The antirestriction protein ArdA presents a surface rich in acidic side chains, with nonpolar patches and the occasional arginine among them. A binder must cover the nonpolar parts without stranding the neighbouring charges away from water or a partner.

The target sequence was: MGIDNYEDIIDVRDIIERVEYLEETSNGSVVDGSAGAEYEGHEDDHEEYAELTALLDELRGNGGDEQWRGDWYPVTLIRDSYFEDYAQELAEDIGAITGAEQWPHNCIDWERAARELRMDYTSVEYDGVTYWYR

The starting design, a 63-residue minibinder facing the site with two helices, was: SPEDSTPAEVQAVIMKLRYLLKKLDFFLQNDPFLSDEDRAMDEKQFEKSIDEYLRYKKIRDRQ

Structure prediction before any mutation:
């Protein structure tokens, strides 16, 4: 199962698992670019592997505890379109507000709050979509 | 494995992680006696707890 760009949150551990799966099922041909593994879907697997490894290369060394092959990676990528909802949920989950729908919390400028929270995050592009991580 | 967990087990972990997030945020904001090392460790634990919380919520929503 691939890594979909319509999900609100991508777990980088799933990306790593997918990359390892592609290496295994191609008998390593995705790694060294060999044309020796001719099977149905071979070209798509090489394209996917190249895209996912390019994403992991961009993420490498940026935050998080997750280690893979001796390098550190962030764990959570938050879709740009979801980031405002993420900011509201985080505020509730840490107890900064009691509920976004409750007065006076429903008067909060969440677009601005999300913009300020996003300053602690770094952006990355995947499959035409902007994601945020830290 | 969180993917093999029952809905009740998933919800229990979610509730535990919410409690931990509130506790860590409170201590990071309000404890004047945290050393720089302890603060860095707690911030790291807070971020790790957010990652796990989001993972379990995604699993819950699929169930």
């Amino acid at each position: 199962m691939g890594i979909d760009n319509y999900e609100d949150i991508i777990d980088v551990r799933d990306i790593i698992e997918r990359v390892e799966y592609l290496e295994e099922t191609s008998n390593g041909s995705v790694v060294d670019g060999s044309a020796g593994a001719e099977y149905e879907g071979h070209e798509d697997d090489h394209e996917e592997y190249a895209e996912l490894t390019a994403l992991l290369d961009e993420l490498r060394g940026n935050g998080g505890d997750e280690q893979w092959r001796g390098d550190w990676y962030p764990v959570t990528l938050i879709r740009d379109s979801y980031f405002e909802d993420y900011a509201q949920e985080l505020a509730e989950d840490i107890g900064a507000i009691t509920g976004a729908e409750q007065w006076p919390h429903n008067c909060i400028d969440w677009e601005r709050a999300a913009r300020e929270l996003r300053m602690d995050y770094t952006s990355v592009e995947y499959d035409g979509v902007t994601y945020w991580y830290r | 494995s969180p993917e093999d967990s029952t809905p009740a087990e998933v919800q229990a972990v979610i509730m535990k992680l919410r409690y931990l997030l509130k506790k860590l945020d409170f201590f990071l904001q309000n404890d004047p006696f945290l050393s720089d090392e302890d603060r860095a460790m707690d911030e790291k634990q807070f971020e790790k707890s957010i990652d796990e919380y989001l993972r379990y919520k995604k699993i819950r929503d699929r169930q």

All structures and outcomes here came from computational assessment of the interface, not from experiments. Each candidate was made by mutating the best design so far and was ranked against it.

## Candidate 1: D51F+E52W

Both mutations put aromatic rings on the binder's second helix. There, Asp51 had rested against target Val75 and hydrogen-bonded to target Thr76, while Glu52 had formed a salt bridge with target Arg13. The candidate ranked far worse. No reliable binding pose emerged; lost polar contacts or added bulk could have been responsible.

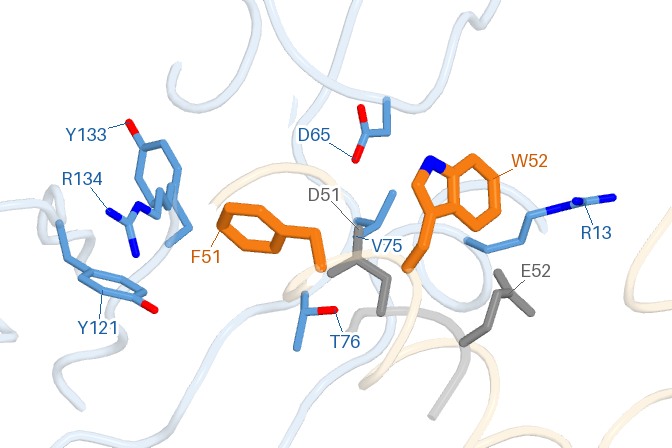
D51F+E52W, with old side chains in gray, new ones in orange and target residues, including Arg13, Val75 and Thr76, in blue. Each close-up shows one of several predicted models, with close polar atoms joined by dashes; the text counts only contacts that most of the models share.

## Candidate 2: E47F

Phenylalanine replaced binder Glu47, a second-helix residue that only grazed target Arg134. This ranked far worse. The binder could not be placed with confidence, suggesting that even this marginal position suited a polar side chain better than a large ring.

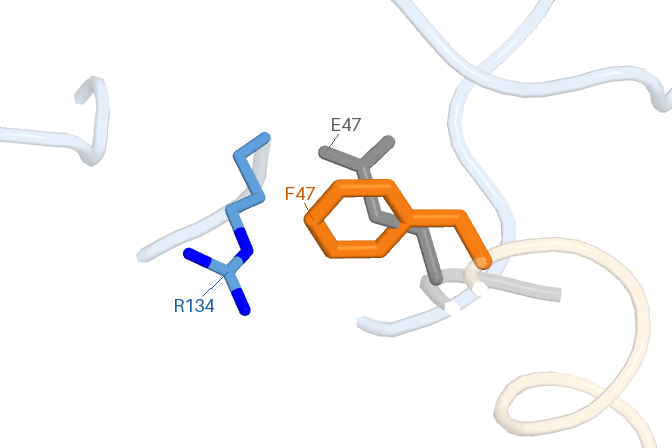
E47F, overlaid on the earlier pose beside target Arg134.

## Candidate 3: Y53T

Binder Tyr53, on the second helix, had lain against target Asp93 and hydrogen-bonded to it. With threonine there, the design ranked far worse. Its placement was uncertain, perhaps because a short, beta-branched side chain reaches less far and supports a helix poorly.

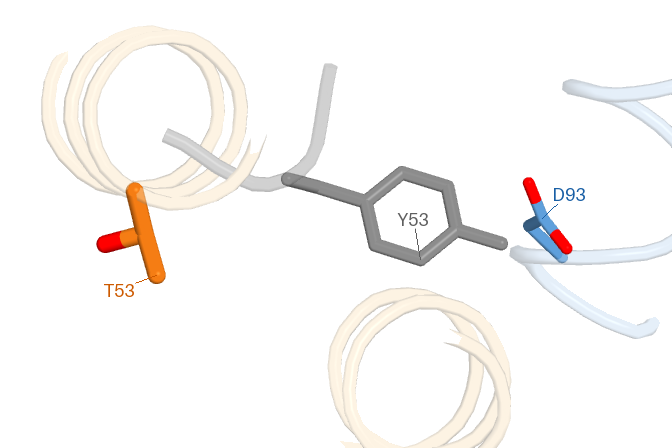
Y53T, overlaid on the earlier pose beside target Asp93.

## Candidate 4: D51E+E52R

This pair lengthened the binder acid touching target Val75 and Thr76 and reversed the charge paired with target Arg13. It ranked far worse and gave no dependable pose. Repulsion between arginines was a plausible cause, though the longer acid may also have fitted badly.

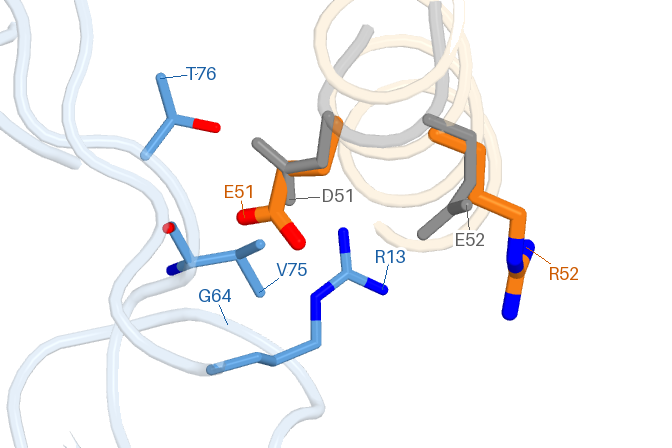
D51E+E52R, overlaid on the earlier pose near target Arg13, Val75 and Thr76.

## Candidate 5: E52W

Here binder Glu52, the partner of target Arg13, became tryptophan with no accompanying mutation. The result ranked far worse, with no convincing complex. Tryptophan was therefore harmful without D51F, probably because it exchanged a complementary charge for bulk.

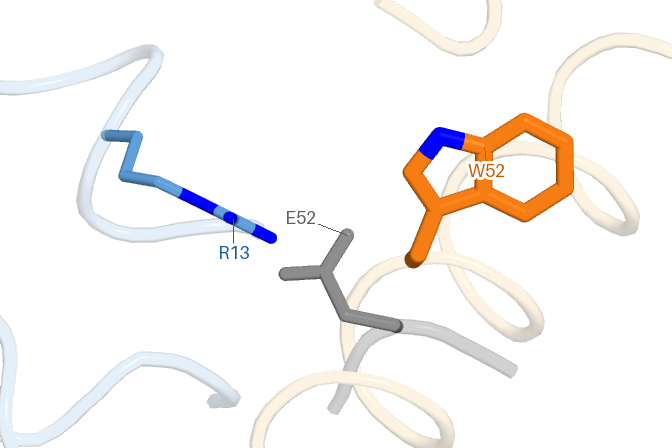
E52W, overlaid on the earlier pose beside target Arg13.

## Candidate 6: E52D+Y53R

The binder acid facing target Arg13 was shortened, and arginine replaced the tyrosine lying on target Asp93. Together the mutations ranked far worse, leaving the pose unresolved. Both charges looked complementary on paper, so reach or shape may have mattered, but neither mutation could be blamed individually.

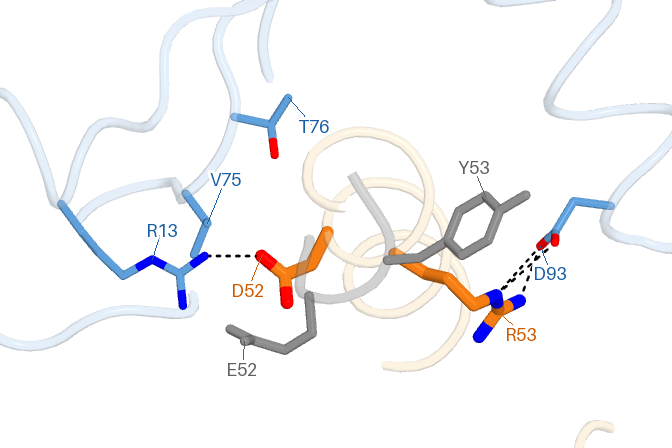
E52D+Y53R with target Arg13, Val75, Thr76 and Asp93.

## Candidate 7: D51N

Binder Asp51, which contacted target Val75 and Thr76, became its neutral amide counterpart. The candidate ranked far worse and lacked a trustworthy pose. Since asparagine is almost the same size, the likely loss was the negative charge or the carboxylate's particular way of accepting hydrogen bonds.

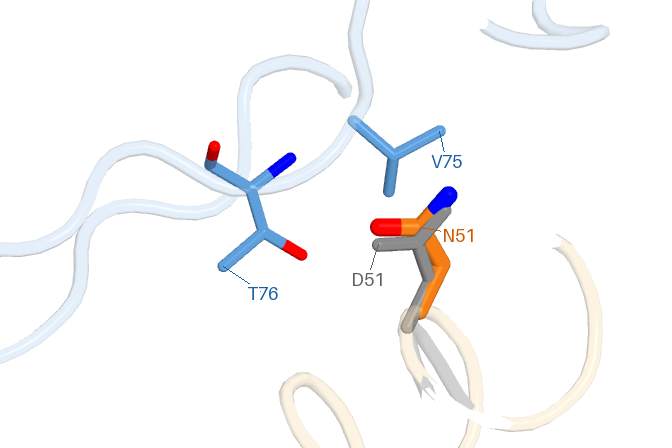
D51N, overlaid on the earlier pose near target Val75 and Thr76.

## Candidate 8: D25E+K58E

Glutamate replaced both binder Asp25, which touched target Ile94 from the first helix, and binder Lys58, which hydrogen-bonded to the backbone of target Ile9 from the second. This combination ranked far worse. No clear pose was found, possibly because turning a lysine into an acid added repulsion from an already acidic target.

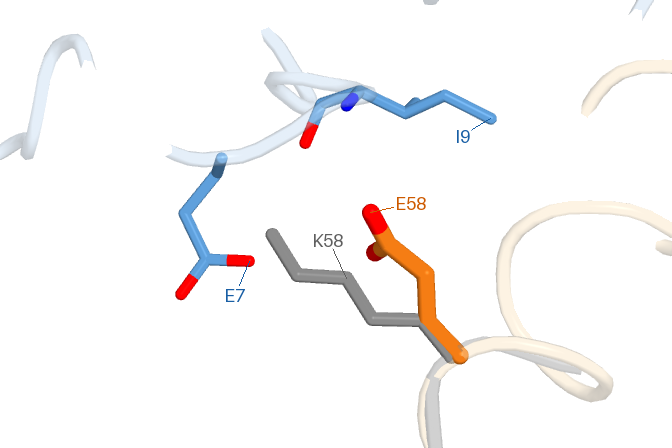
K58E, overlaid on the earlier pose near target Glu7 and Ile9.

## Candidate 9: D25Y

Tyrosine took the place of binder Asp25, the acid resting on target Ile94. The design ranked far better, and D25Y was carried forward.

Binder Tyr25 covered target Ala96 as well as Ile94. A ring probably suited this nonpolar patch better than a carboxylate, which is costly to withdraw from water. Elsewhere, binder Glu47 settled against target Arg134, and binder Lys57 switched its salt bridge from target Glu89 to Asp93.

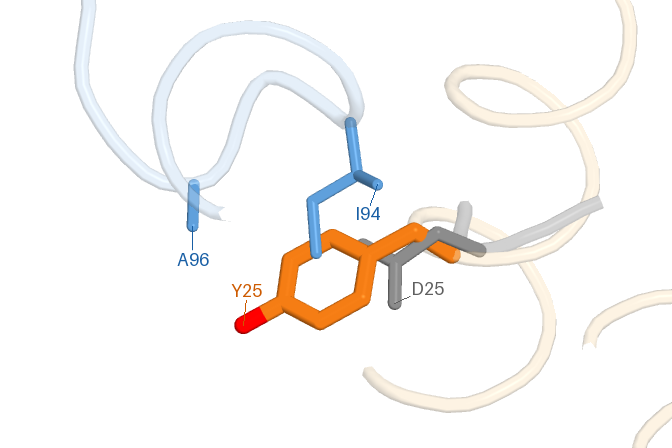
D25Y with target Ile94 and Ala96.

## Candidate 10: D51K

Lysine reversed the charge of binder Asp51, the neighbour of target Val75 and Thr76. Against the new best design so far, it ranked far worse. The complex could not be modelled reliably, consistent with a preference for a short acid here.

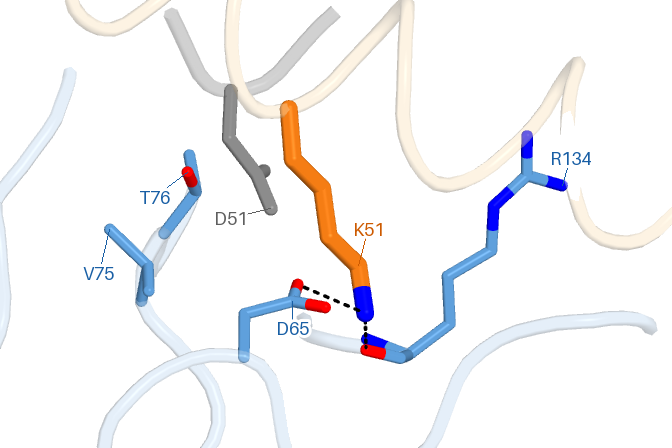
D51K with target Asp65, Val75, Thr76 and Arg134.

## Candidate 11: D51S+K58Q

Both mutations removed a binder charge. Asp51 had contacted target Val75 and Thr76, while Lys58 now paired with target Glu7 besides bonding to the target's Ile9 backbone. The candidate ranked worse.

Binder Ser51 preserved the aspartate's contacts, and binder Gln58 kept the backbone bond but not the salt bridge. Binder Leu54 also moved from target Ile9 to Tyr86, and binder Lys57 regained target Glu89. Either missing charge might have explained the decline.

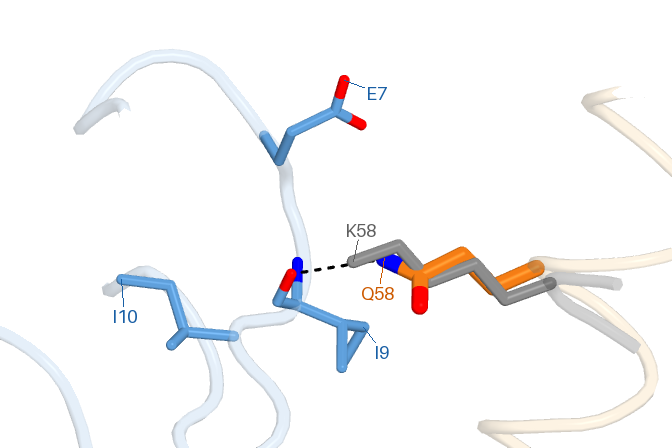
K58Q with target Glu7, Ile9 and Ile10.

## Candidate 12: E47D

Binder Glu47, which leaned on target Arg134, was shortened by one carbon. The design ranked about the same, and the mutation was not kept. Binder Asp47 formed a salt bridge with that arginine, and binder Lys57 paired with target Glu89. Such pairings may add little at a surface, where water competes for the charges.

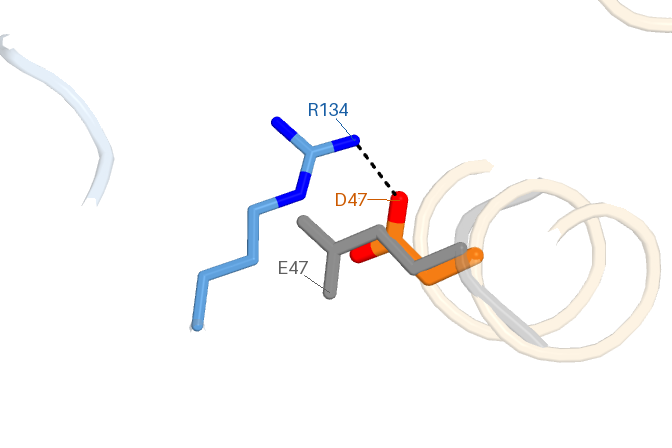
E47D with target Arg134.

## Candidate 13: K22Q+F27I

On the binder's first helix, Lys22 had lain across target Asp93, Ile94 and Gly95, whereas Phe27 had made no lasting contact. Changing them to glutamine and isoleucine ranked better, and both mutations joined D25Y.

Binder Gln22 hydrogen-bonded to the backbone of target Asp93 and stayed against target Ile94, while binder Arg18 gained packing against that same aspartate. Binder Ile27 remained off the interface. The new backbone bond offered a plausible explanation, but neither mutation was tested alone.

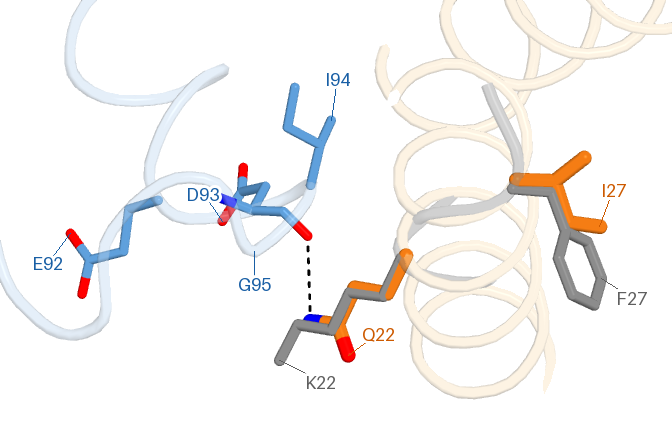
K22Q+F27I with target Glu92, Asp93, Ile94 and Gly95.

## Candidate 14: Y25I+Y53N

Two binder tyrosines were replaced: Tyr25, which covered target Ile94 and Ala96, and Tyr53, which met target Asp93. The candidate ranked far worse, and its position on the target was uncertain. The smaller side chains probably gave up useful packing at one or both sites.

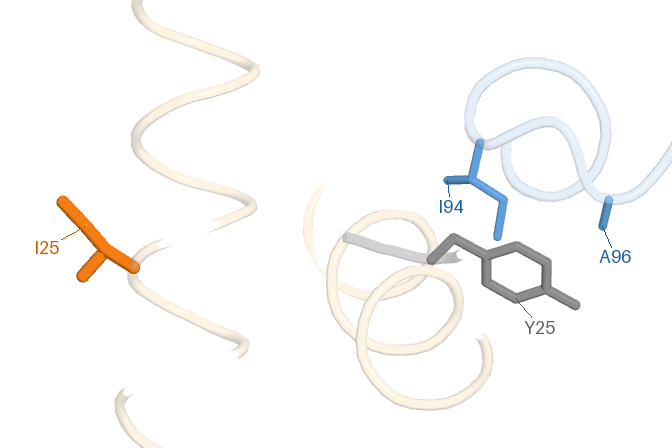
Y25I, overlaid on the earlier pose near target Ile94 and Ala96.

## Candidate 15: A12E

Glutamate replaced binder Ala12, a first-helix residue with no persistent target contact. The ranking was essentially unchanged, so alanine stayed. The glutamate found no partner either, which probably explained the tolerance. Binder Glu47 lost its packing against target Arg134 without evident cost.

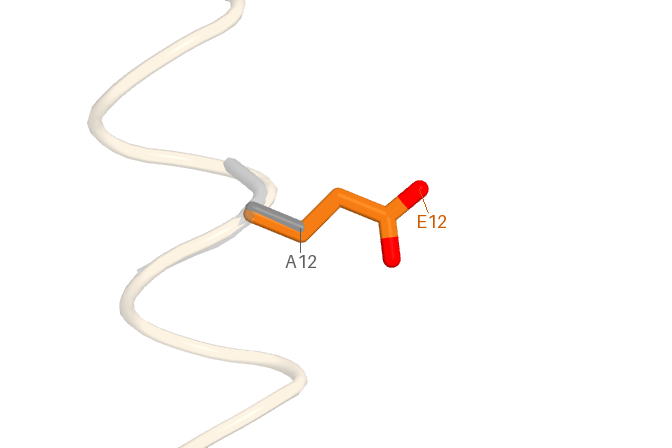
A12E, with no target residue near enough to be drawn.

## Candidate 16: E47T+E52S

Small hydroxyl-bearing residues replaced binder Glu47, beside target Arg134, and binder Glu52, paired with target Arg13. This ranked far worse.

Binder Thr47 still touched its arginine, but binder Ser52 made no stable contact. Binder Lys58 also lost its links to target Glu7 and Ile9. The missing salt bridge to target Arg13 was a likely contributor, in keeping with E52W, although E47T may have shared the blame.

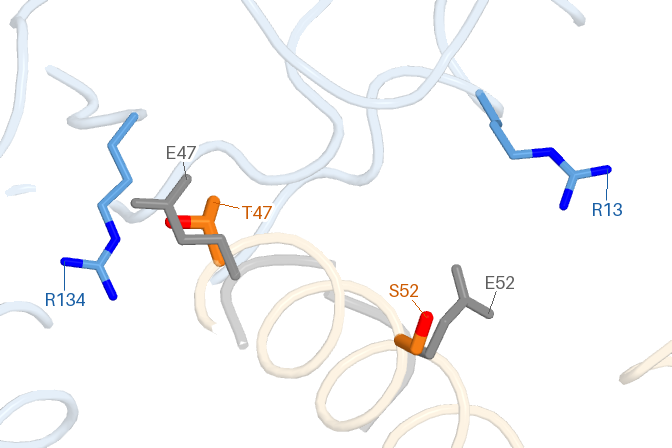
E47T+E52S with target Arg13 and Arg134.

## Candidate 17: Y53F+R55N

Binder Tyr53 gave up the hydroxyl facing target Asp93. Asparagine also replaced binder Arg55, a second-helix residue that formed salt bridges with target Asp11 and Asp14 despite lying close to target Arg13. The pair ranked far worse, with no credible pose. Losing the arginine's acidic partners seemed the larger chemical change, but the effects were not separated.

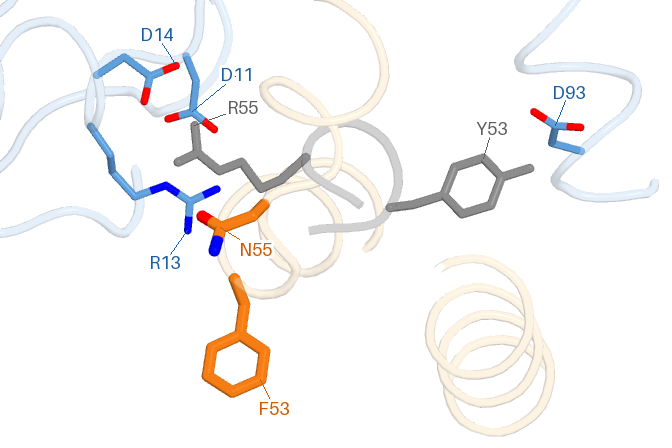
Y53F+R55N, overlaid on the earlier pose near target Asp11, Arg13, Asp14 and Asp93.

## Candidate 18: Y53L

Leucine replaced binder Tyr53, which had both packed against and hydrogen-bonded to target Asp93. This candidate ranked better and became the best design so far.

Binder Leu53 kept the packing without the hydrogen bond. The binder's first helix also gained contacts: Arg18 bonded to the backbone of target Glu92, Leu21 met target Ile94, and Gln22 touched target Gly95. Leucine, which favors helices more than threonine does, may have supplied enough packing while letting the binder settle closer. The tyrosine's hydroxyl was evidently dispensable, which cast further suspicion on R55N in the previous candidate.

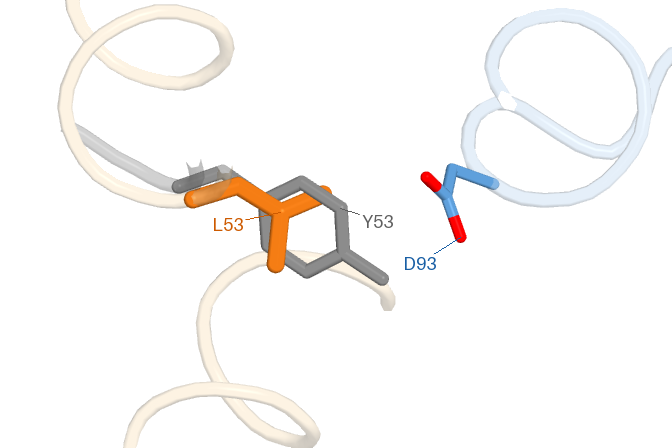
Y53L with target Asp93.

## Candidate 19: F46D+R55K

Aspartate replaced binder Phe46, which rested on target Ile94 from the second helix, and lysine replaced binder Arg55, the partner of target Asp11 and Asp14. The design ranked far worse and could not be confidently positioned. A charge against isoleucine was probably unfavorable, and lysine may have spanned the acids less well than arginine's broad guanidinium group.

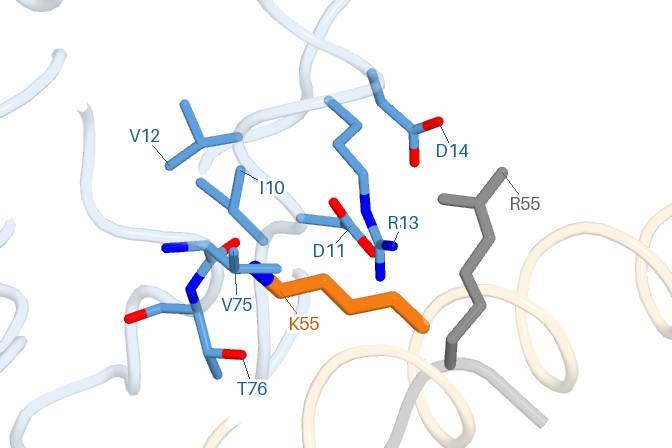
R55K, overlaid on the earlier pose near target residues including Asp11, Arg13 and Asp14.

## The resulting design

The best design overall was candidate 18, which carried K22Q+D25Y+F27I+Y53L. It ranked far better than the start, and its interface was predicted with confidence.

Its sequence was: SPEDSTPAEVQAVIMKLRYLLQKLYFILQNDPFLSDEDRAMDEKQFEKSIDELLRYKKIRDRQ

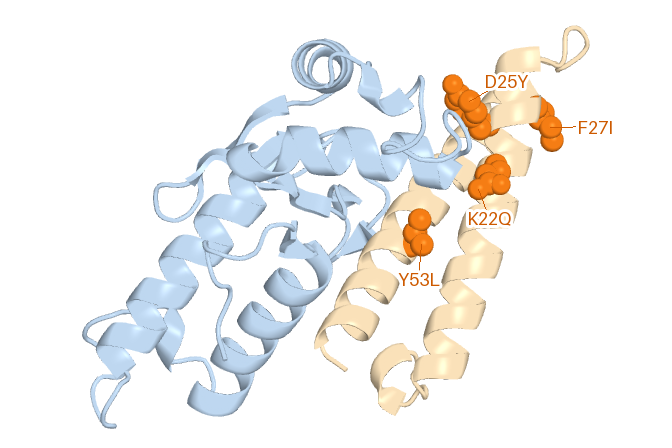
The whole final complex, with the target in pale blue, the binder in pale orange and side chains that differ from the start as orange spheres.

## What ArdA wants from a binder

The predictions favored nonpolar cover around target Leu90, Ile94 and Ala96, supplied by binder Leu21, Tyr25, Phe46 and Ile50. Tyrosine in place of an acid at position 25 gave the largest single gain. Beside that patch, binder position 53 did best with leucine, and glutamine at 22 offered a hydrogen bond to the target backbone, although it was tested only alongside F27I.

Around this core, the predictions favored matched polar groups. Binder Arg18 and Lys57 met target Asp93, binder Arg55 spanned target Asp11 and Asp14, and binder Lys58 reached the backbone of target Ile9. On the binder's acidic side, Glu52 paired with target Arg13, either acid served at position 47 beside target Arg134, and aspartate was preferred at 51 against target Val75 and Thr76.

The single changes to avoid in the binder were large rings at 47 or 52, asparagine or lysine at 51, and threonine at 53. Paired mutations also argued, less directly, against an acid at 46 and against giving up Arg55 or Lys58.